Scientist: The target is a T2SS substrate NttA domain-containing protein from Thalassolituus, possibly just one domain: MKLPLSFIFLTALSSFSSAFEVGRDEWTNAMTTALPNAFCQPQQFFRQCFDISEAQCMETATQTTRQCLQQFSAQFPQVFQQPADGSYWGTQVGQCAGEAYQTTLSKQFKNTAKCNDVNQWM

The starting design is a 63-residue minibinder: QPFLSEETRERSRRALGNPPEFIEVMARLGALRKLPSLSEEQKEEIREFMRELKEEFRERYGL

Where does it sit?

Colleague: Its second helix lies across target F39, F45, F46, T91 and G94, reaching W121 and M122 at the target's C-terminus. Its N-terminal loop meets target T33 and N37. All structures here are modelled, and effects on binding are predicted from those interfaces, not measured.

Scientist: What does S12R do, in the binder's first helix?

Colleague: It is predicted to stabilize the complex greatly and becomes the running best. Serine only grazed target A30, T33 and A34, whereas arginine lies against target M122 and hydrogen-bonds to its backbone. The binder repositions, its F3 moving to target V118 and N119, so the gain may reflect the whole new arrangement.

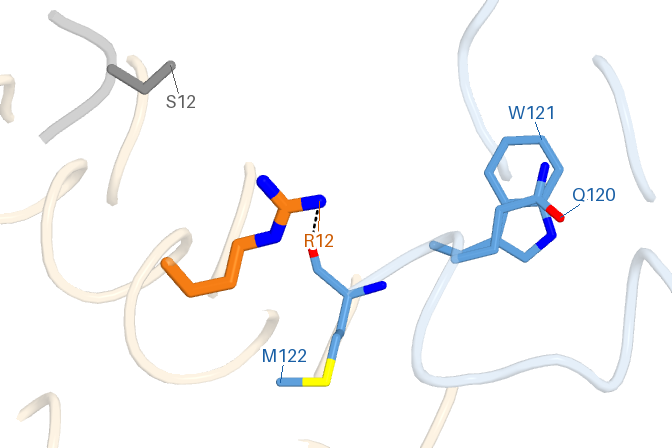
S12R near target Q120, W121 and M122, with the old binder laid onto the new pose (old side chain gray, new orange, target blue). These views use one predicted model apiece and draw its polar contacts as dashes; the description keeps to bonds found in a majority of the models.

Scientist: What about T8P, R28Y, G30N and M50Y?

Colleague: That design ranks far worse, with no reliable placement. Binder R28 had hydrogen-bonded to target Q44 and the backbone of W121 and M122, which tyrosine is unlikely to reproduce. Proline could also disturb the first helix.

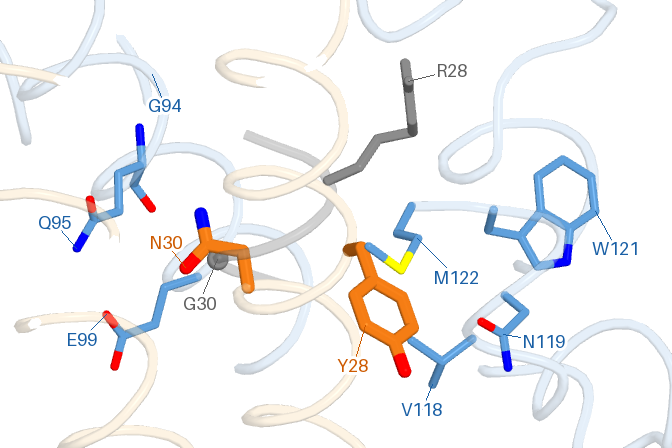
R28Y and G30N laid onto the earlier pose, near target G94, Q95, E99, V118, N119, W121 and M122.

Scientist: And E24D, in the second helix?

Colleague: The ranking hardly moves, so we keep glutamate. The shorter aspartate gives up the hydrogen bond to target Q44 and only skims A38, suggesting that bond is dispensable.

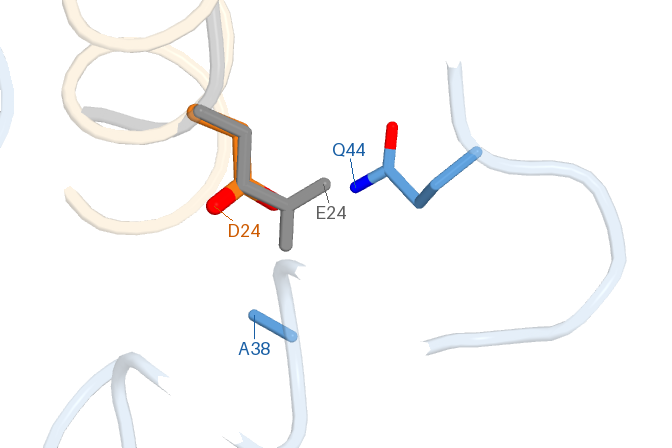
E24D beside target A38 and Q44.

Scientist: How do L4A, S5Y, L35S and L38I fare, all in loops?

Colleague: They are predicted to impair binding severely. Binder positions 4 and 5 let go of target M122 and N119, positions 35 and 38 loosen from target F109 and V118, and the binder shifts. The combined loss of nonpolar contact and hydrogen bonding probably matters.

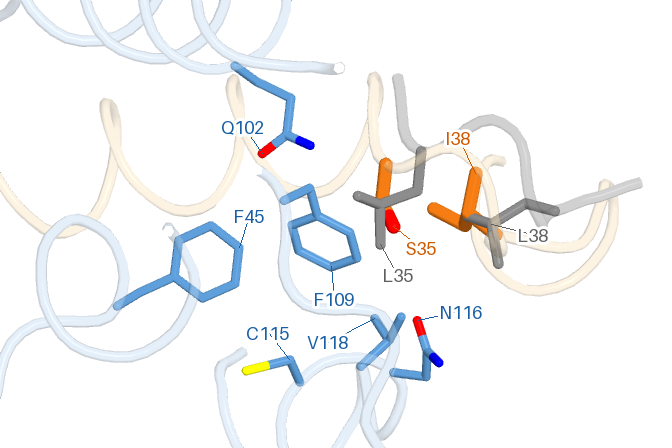
L35S and L38I near target F45, Q102, F109, C115, N116 and V118.

Scientist: Take L4Q, A27G, P36V and Y61F.

Colleague: This design underperforms badly in silico. Glycine removes the methyl that rested against target F39 and G94, and the binder's N-terminal loop leaves target V118, N119 and M122. Binder F61 reaches target P83 and S87, apparently too little compensation.

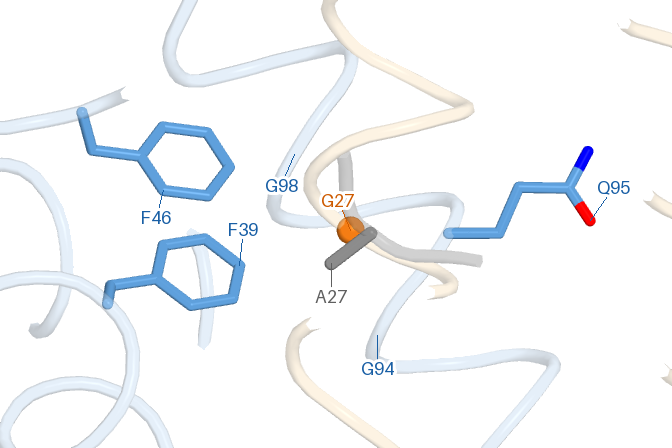
A27G among target F39, F46, G94, Q95 and G98.

Scientist: What happens with F3W, R12E, I23V and F57T?

Colleague: The predicted complex is strongly destabilized. Binder V23 still meets target G90, and T57 still meets target S87, but W3 loses target V118 and N119, while E12 loses target M122. Again the binder moves, though no single substitution can be blamed.

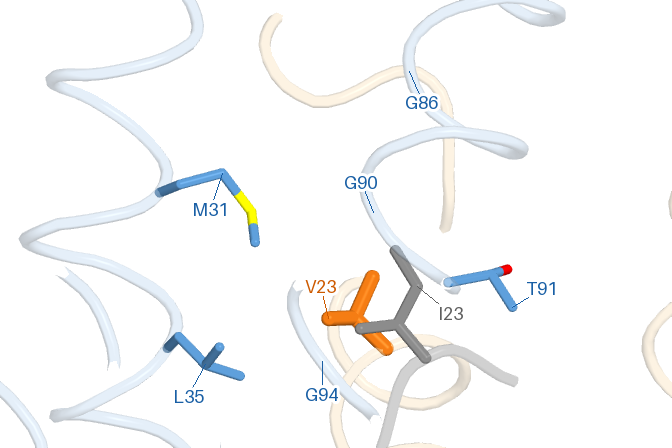
I23V near target M31, L35, G86, G90, T91 and G94.

Scientist: And P19A, M26D and S37D?

Colleague: They rank much worse. Binder D26 adds a hydrogen bond to target T91, and position 37 trades target N116 for N111, but binder R12 and R28 lose their bonds to target M122. Partly burying a charge in place of methionine may cost more than its new bond returns.

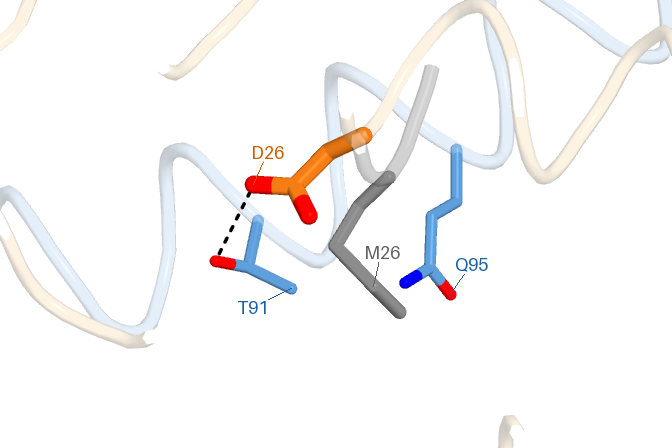
M26D beside target T91 and Q95.

Scientist: What of F3Y, L4V, P19T and M26Y?

Colleague: Predicted binding suffers heavily. Binder Y26 keeps the contact with target T91, but the binder resettles with positions 3, 4, 5 and 8 detached from the target's C-terminal stretch. That detachment is the likelier cause.

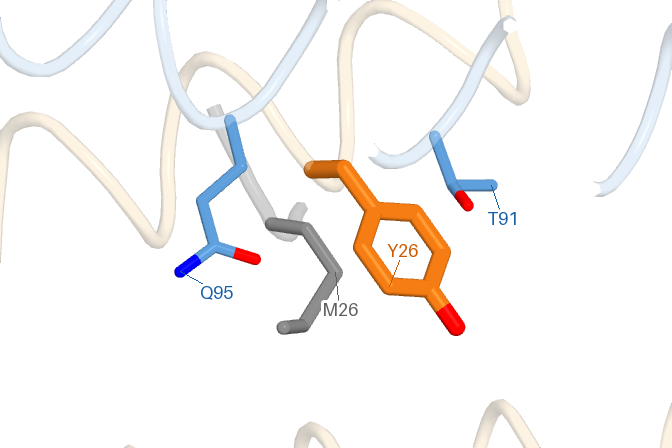
M26Y beside target T91 and Q95.

Scientist: How about F22P, E24R and G30W, all in the second helix?

Colleague: The design ranks far worse and finds no dependable binding position. Proline could distort the helix, and tryptophan may be too bulky where glycine lay close to target Q95, G98 and E99. Both are conjectures.

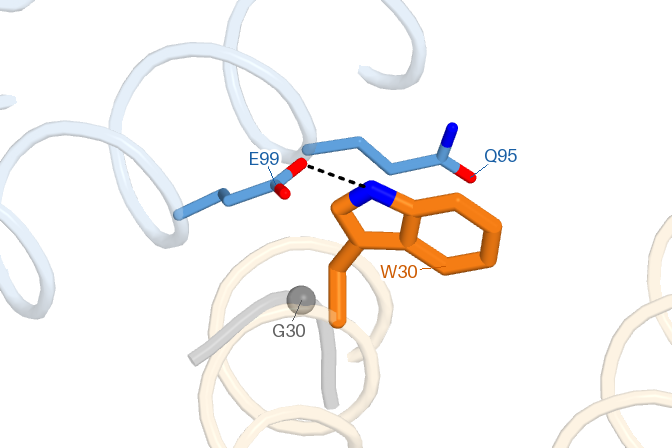
G30W near target Q95 and E99.

Scientist: And E24Q, M26L and Y61R?

Colleague: They are predicted to improve binding, and all join the running best. Binder Q24 stays against target A38 without the Q44 hydrogen bond, while R61 is marginal. Target T91 keeps its contact with position 26 and gains binder F22, I23 and F57, though it loses K54. A snugger nonpolar fit there may explain the gain.

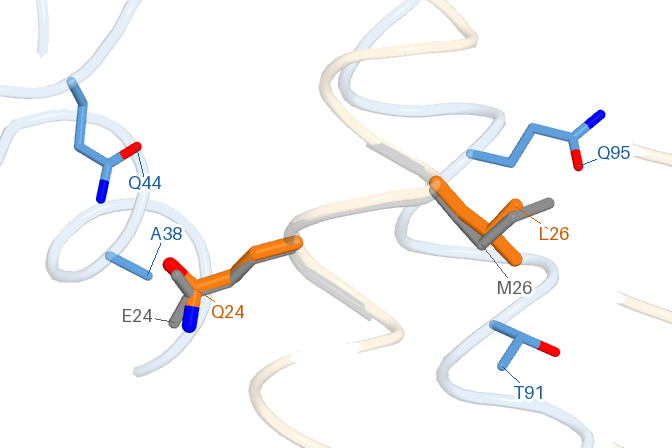
E24Q and M26L with target A38, Q44, T91 and Q95.

Scientist: What comes of P20E, L26M, A27T and K54L?

Colleague: This design underperforms in silico. Binder T27 adds a hydrogen bond to the backbone of target G94, and M26 reaches target Q95. However, L54 cannot keep lysine's hydrogen bond to Q95, and binder F57 leaves target T91. Those losses may outweigh the additions.

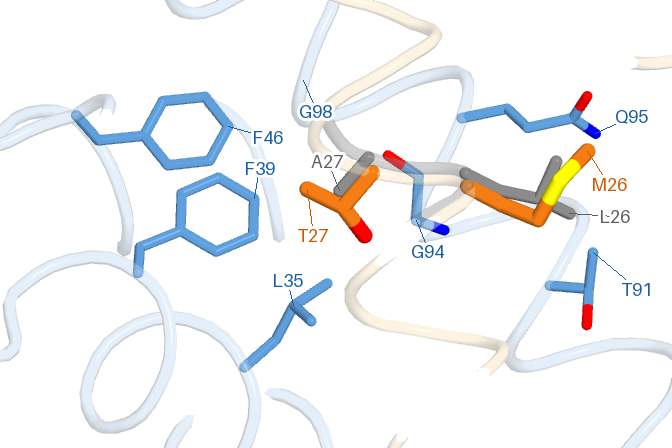
A27T and L26M near target L35, F39, F46, T91, G94, Q95 and G98.

Scientist: What about Q42E, in the third helix?

Colleague: It ranks about level and is not kept. Neither side chain has a lasting contact with the target, which fits that indifference.

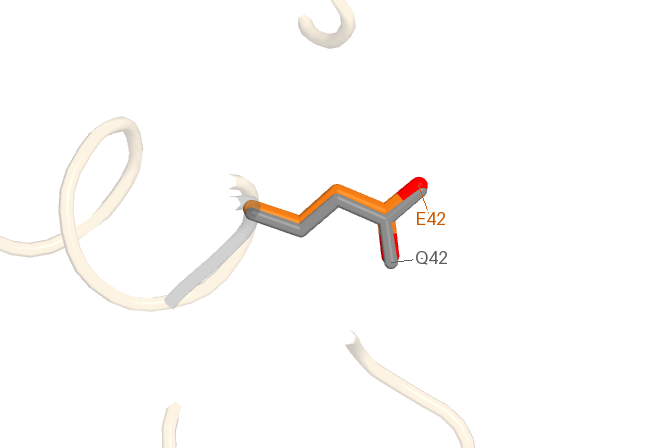
Q42E, with no target residue close enough to draw.

Scientist: And F57W, further along that helix?

Colleague: It is predicted to destabilize the complex. Tryptophan retains target S87 and T91 and adds Y88, so the contacts don't explain the loss.

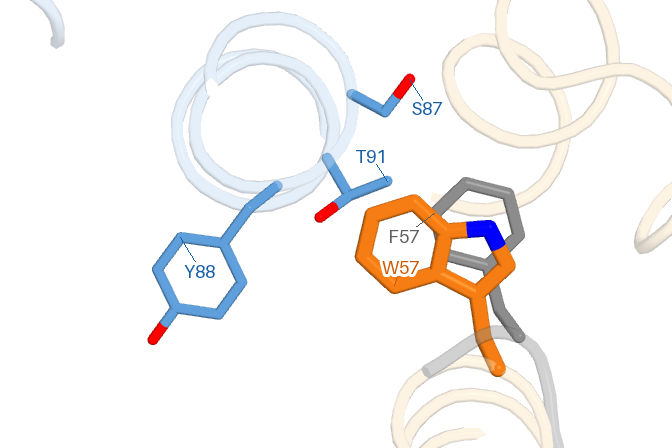
F57W against target S87, Y88 and T91.

Scientist: How do A27Y, A31E, M50L and L63F do?

Colleague: They rank far worse, without a credible docked arrangement. The binder's alanines sat against target F39, F46, G94 and G98. Tyrosine or charged glutamate plausibly cannot fit that close, nonpolar space, although neither is tested alone.

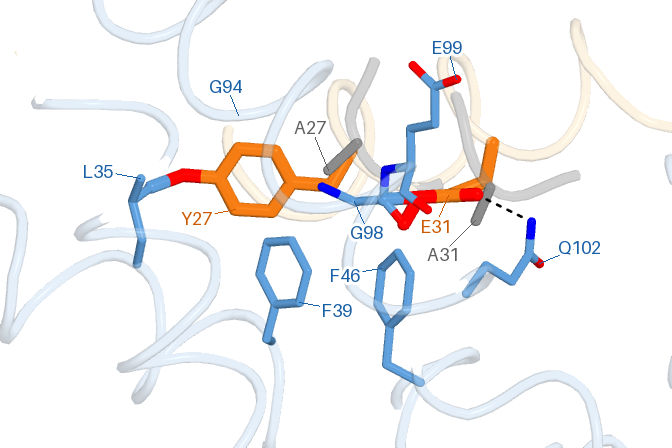
A27Y and A31E near target L35, F39, F46, G94, G98, E99 and Q102.

Scientist: What does F3L do alone?

Colleague: Predicted binding is essentially unchanged, so the running best stands. Leucine preserves both the contact with target V118 and the backbone hydrogen bond to N119. An aromatic ring seems unnecessary.

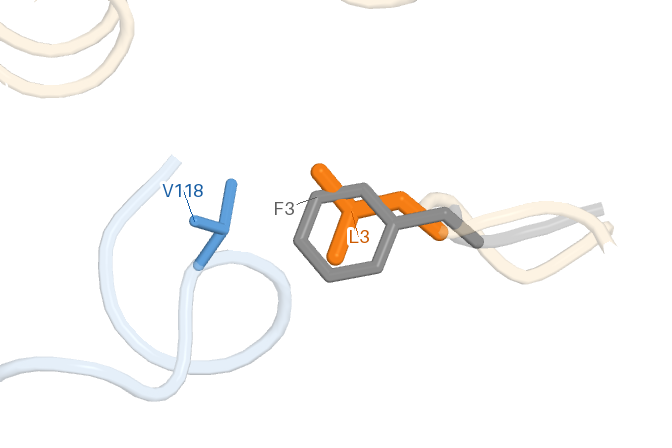
F3L beside target V118.

Scientist: And L38E, in the loop after the second helix?

Colleague: It is predicted to impair binding sharply. Leucine rested against target V118, which glutamate scarcely reaches. The binder shifts, and its F3 and L4 lose their hold too. A charge apparently suits this nonpolar spot poorly.

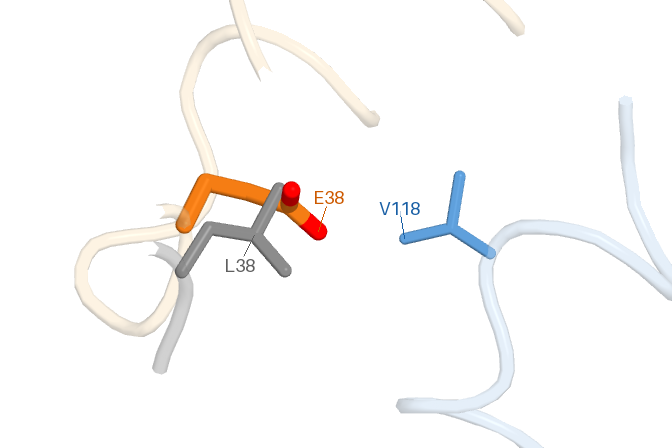
L38E beside target V118.

Scientist: What about F3L, R12A, R33S and Q42E together?

Colleague: They outperform the running best in silico and all carry forward. Binder L3 keeps its contacts and E42 has none. Position 12 loses its hydrogen bond to target M122, and position 33 its salt bridge to target E99. Meanwhile, binder R11 meets target M122, L4 moves to target V118, and Q24 bonds to target Q44. These adjustments may compensate, but no individual substitution earns the credit.

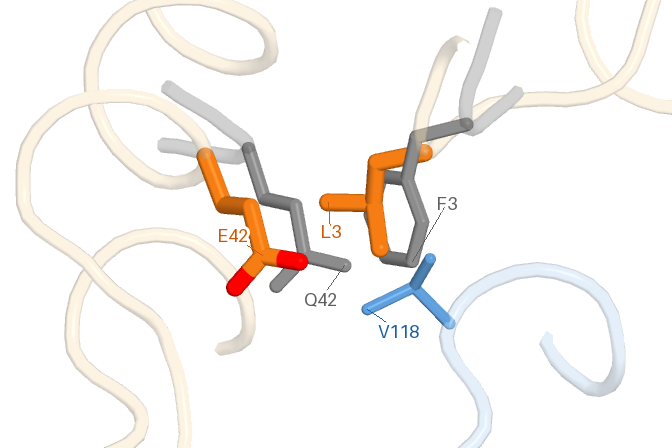
F3L and Q42E, with target V118.

Scientist: And S37E?

Colleague: The ranking is much the same, and serine stays. Glutamate exchanges the hydrogen bond to target N116 for one to N111 while touching both, apparently an even trade.

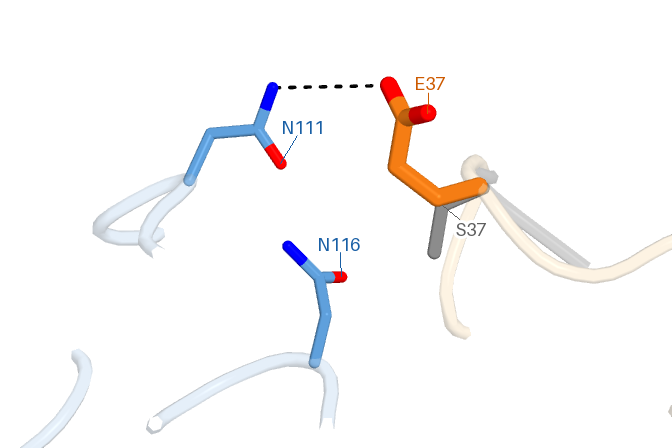
S37E beside target N111 and N116.

Scientist: Which design is best overall?

Colleague: The one carrying F3L, S12A, E24Q, M26L, R33S, Q42E and Y61R. It ranks far better than the start, with a confidently predicted interface: QPLLSEETRERARRALGNPPEFIQVLARLGALSKLPSLSEEEKEEIREFMRELKEEFRERRGL

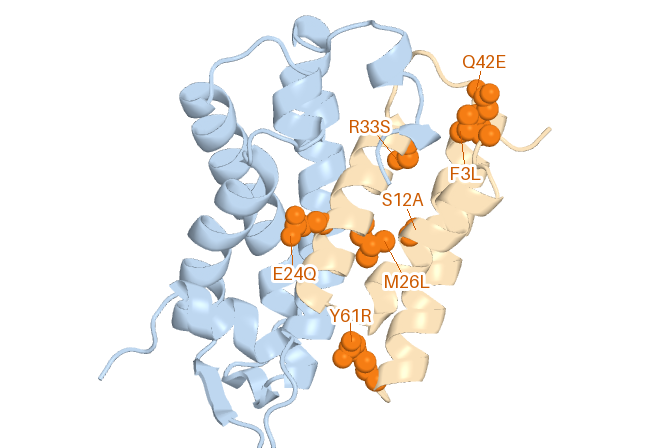
The final complex, with the target pale blue, the binder pale orange and side chains that differ from the start as orange spheres.

Scientist: So what does this target want from a binder?

Colleague: The predictions favor a central helix with small residues at binder 27 and 31, facing target F39, F45, F46 and G98. They favor nonpolar side chains at 22, 23, 26 and 57 around target T91, with binder K54 bonding to target Q95 and binder R28 to target Q44 and the W121 backbone.

The target's C-terminal stretch is the other anchor. Binder L3, L4 and L32 cover its V118, binder S5, T8 and R11 bond to its N119, and binder L35 meets target F109 nearby. Many of these preferences are inferred from grouped substitutions. Single substitutions argue against glutamate at binder 38 and tryptophan at 57, while showing some latitude at 3, 24, 37 and 42. Arginine at 12 helps initially but proves replaceable. Above all, the predictions favor avoiding bulk or charge at the central alanines and keeping the binder's N-terminal loop attached.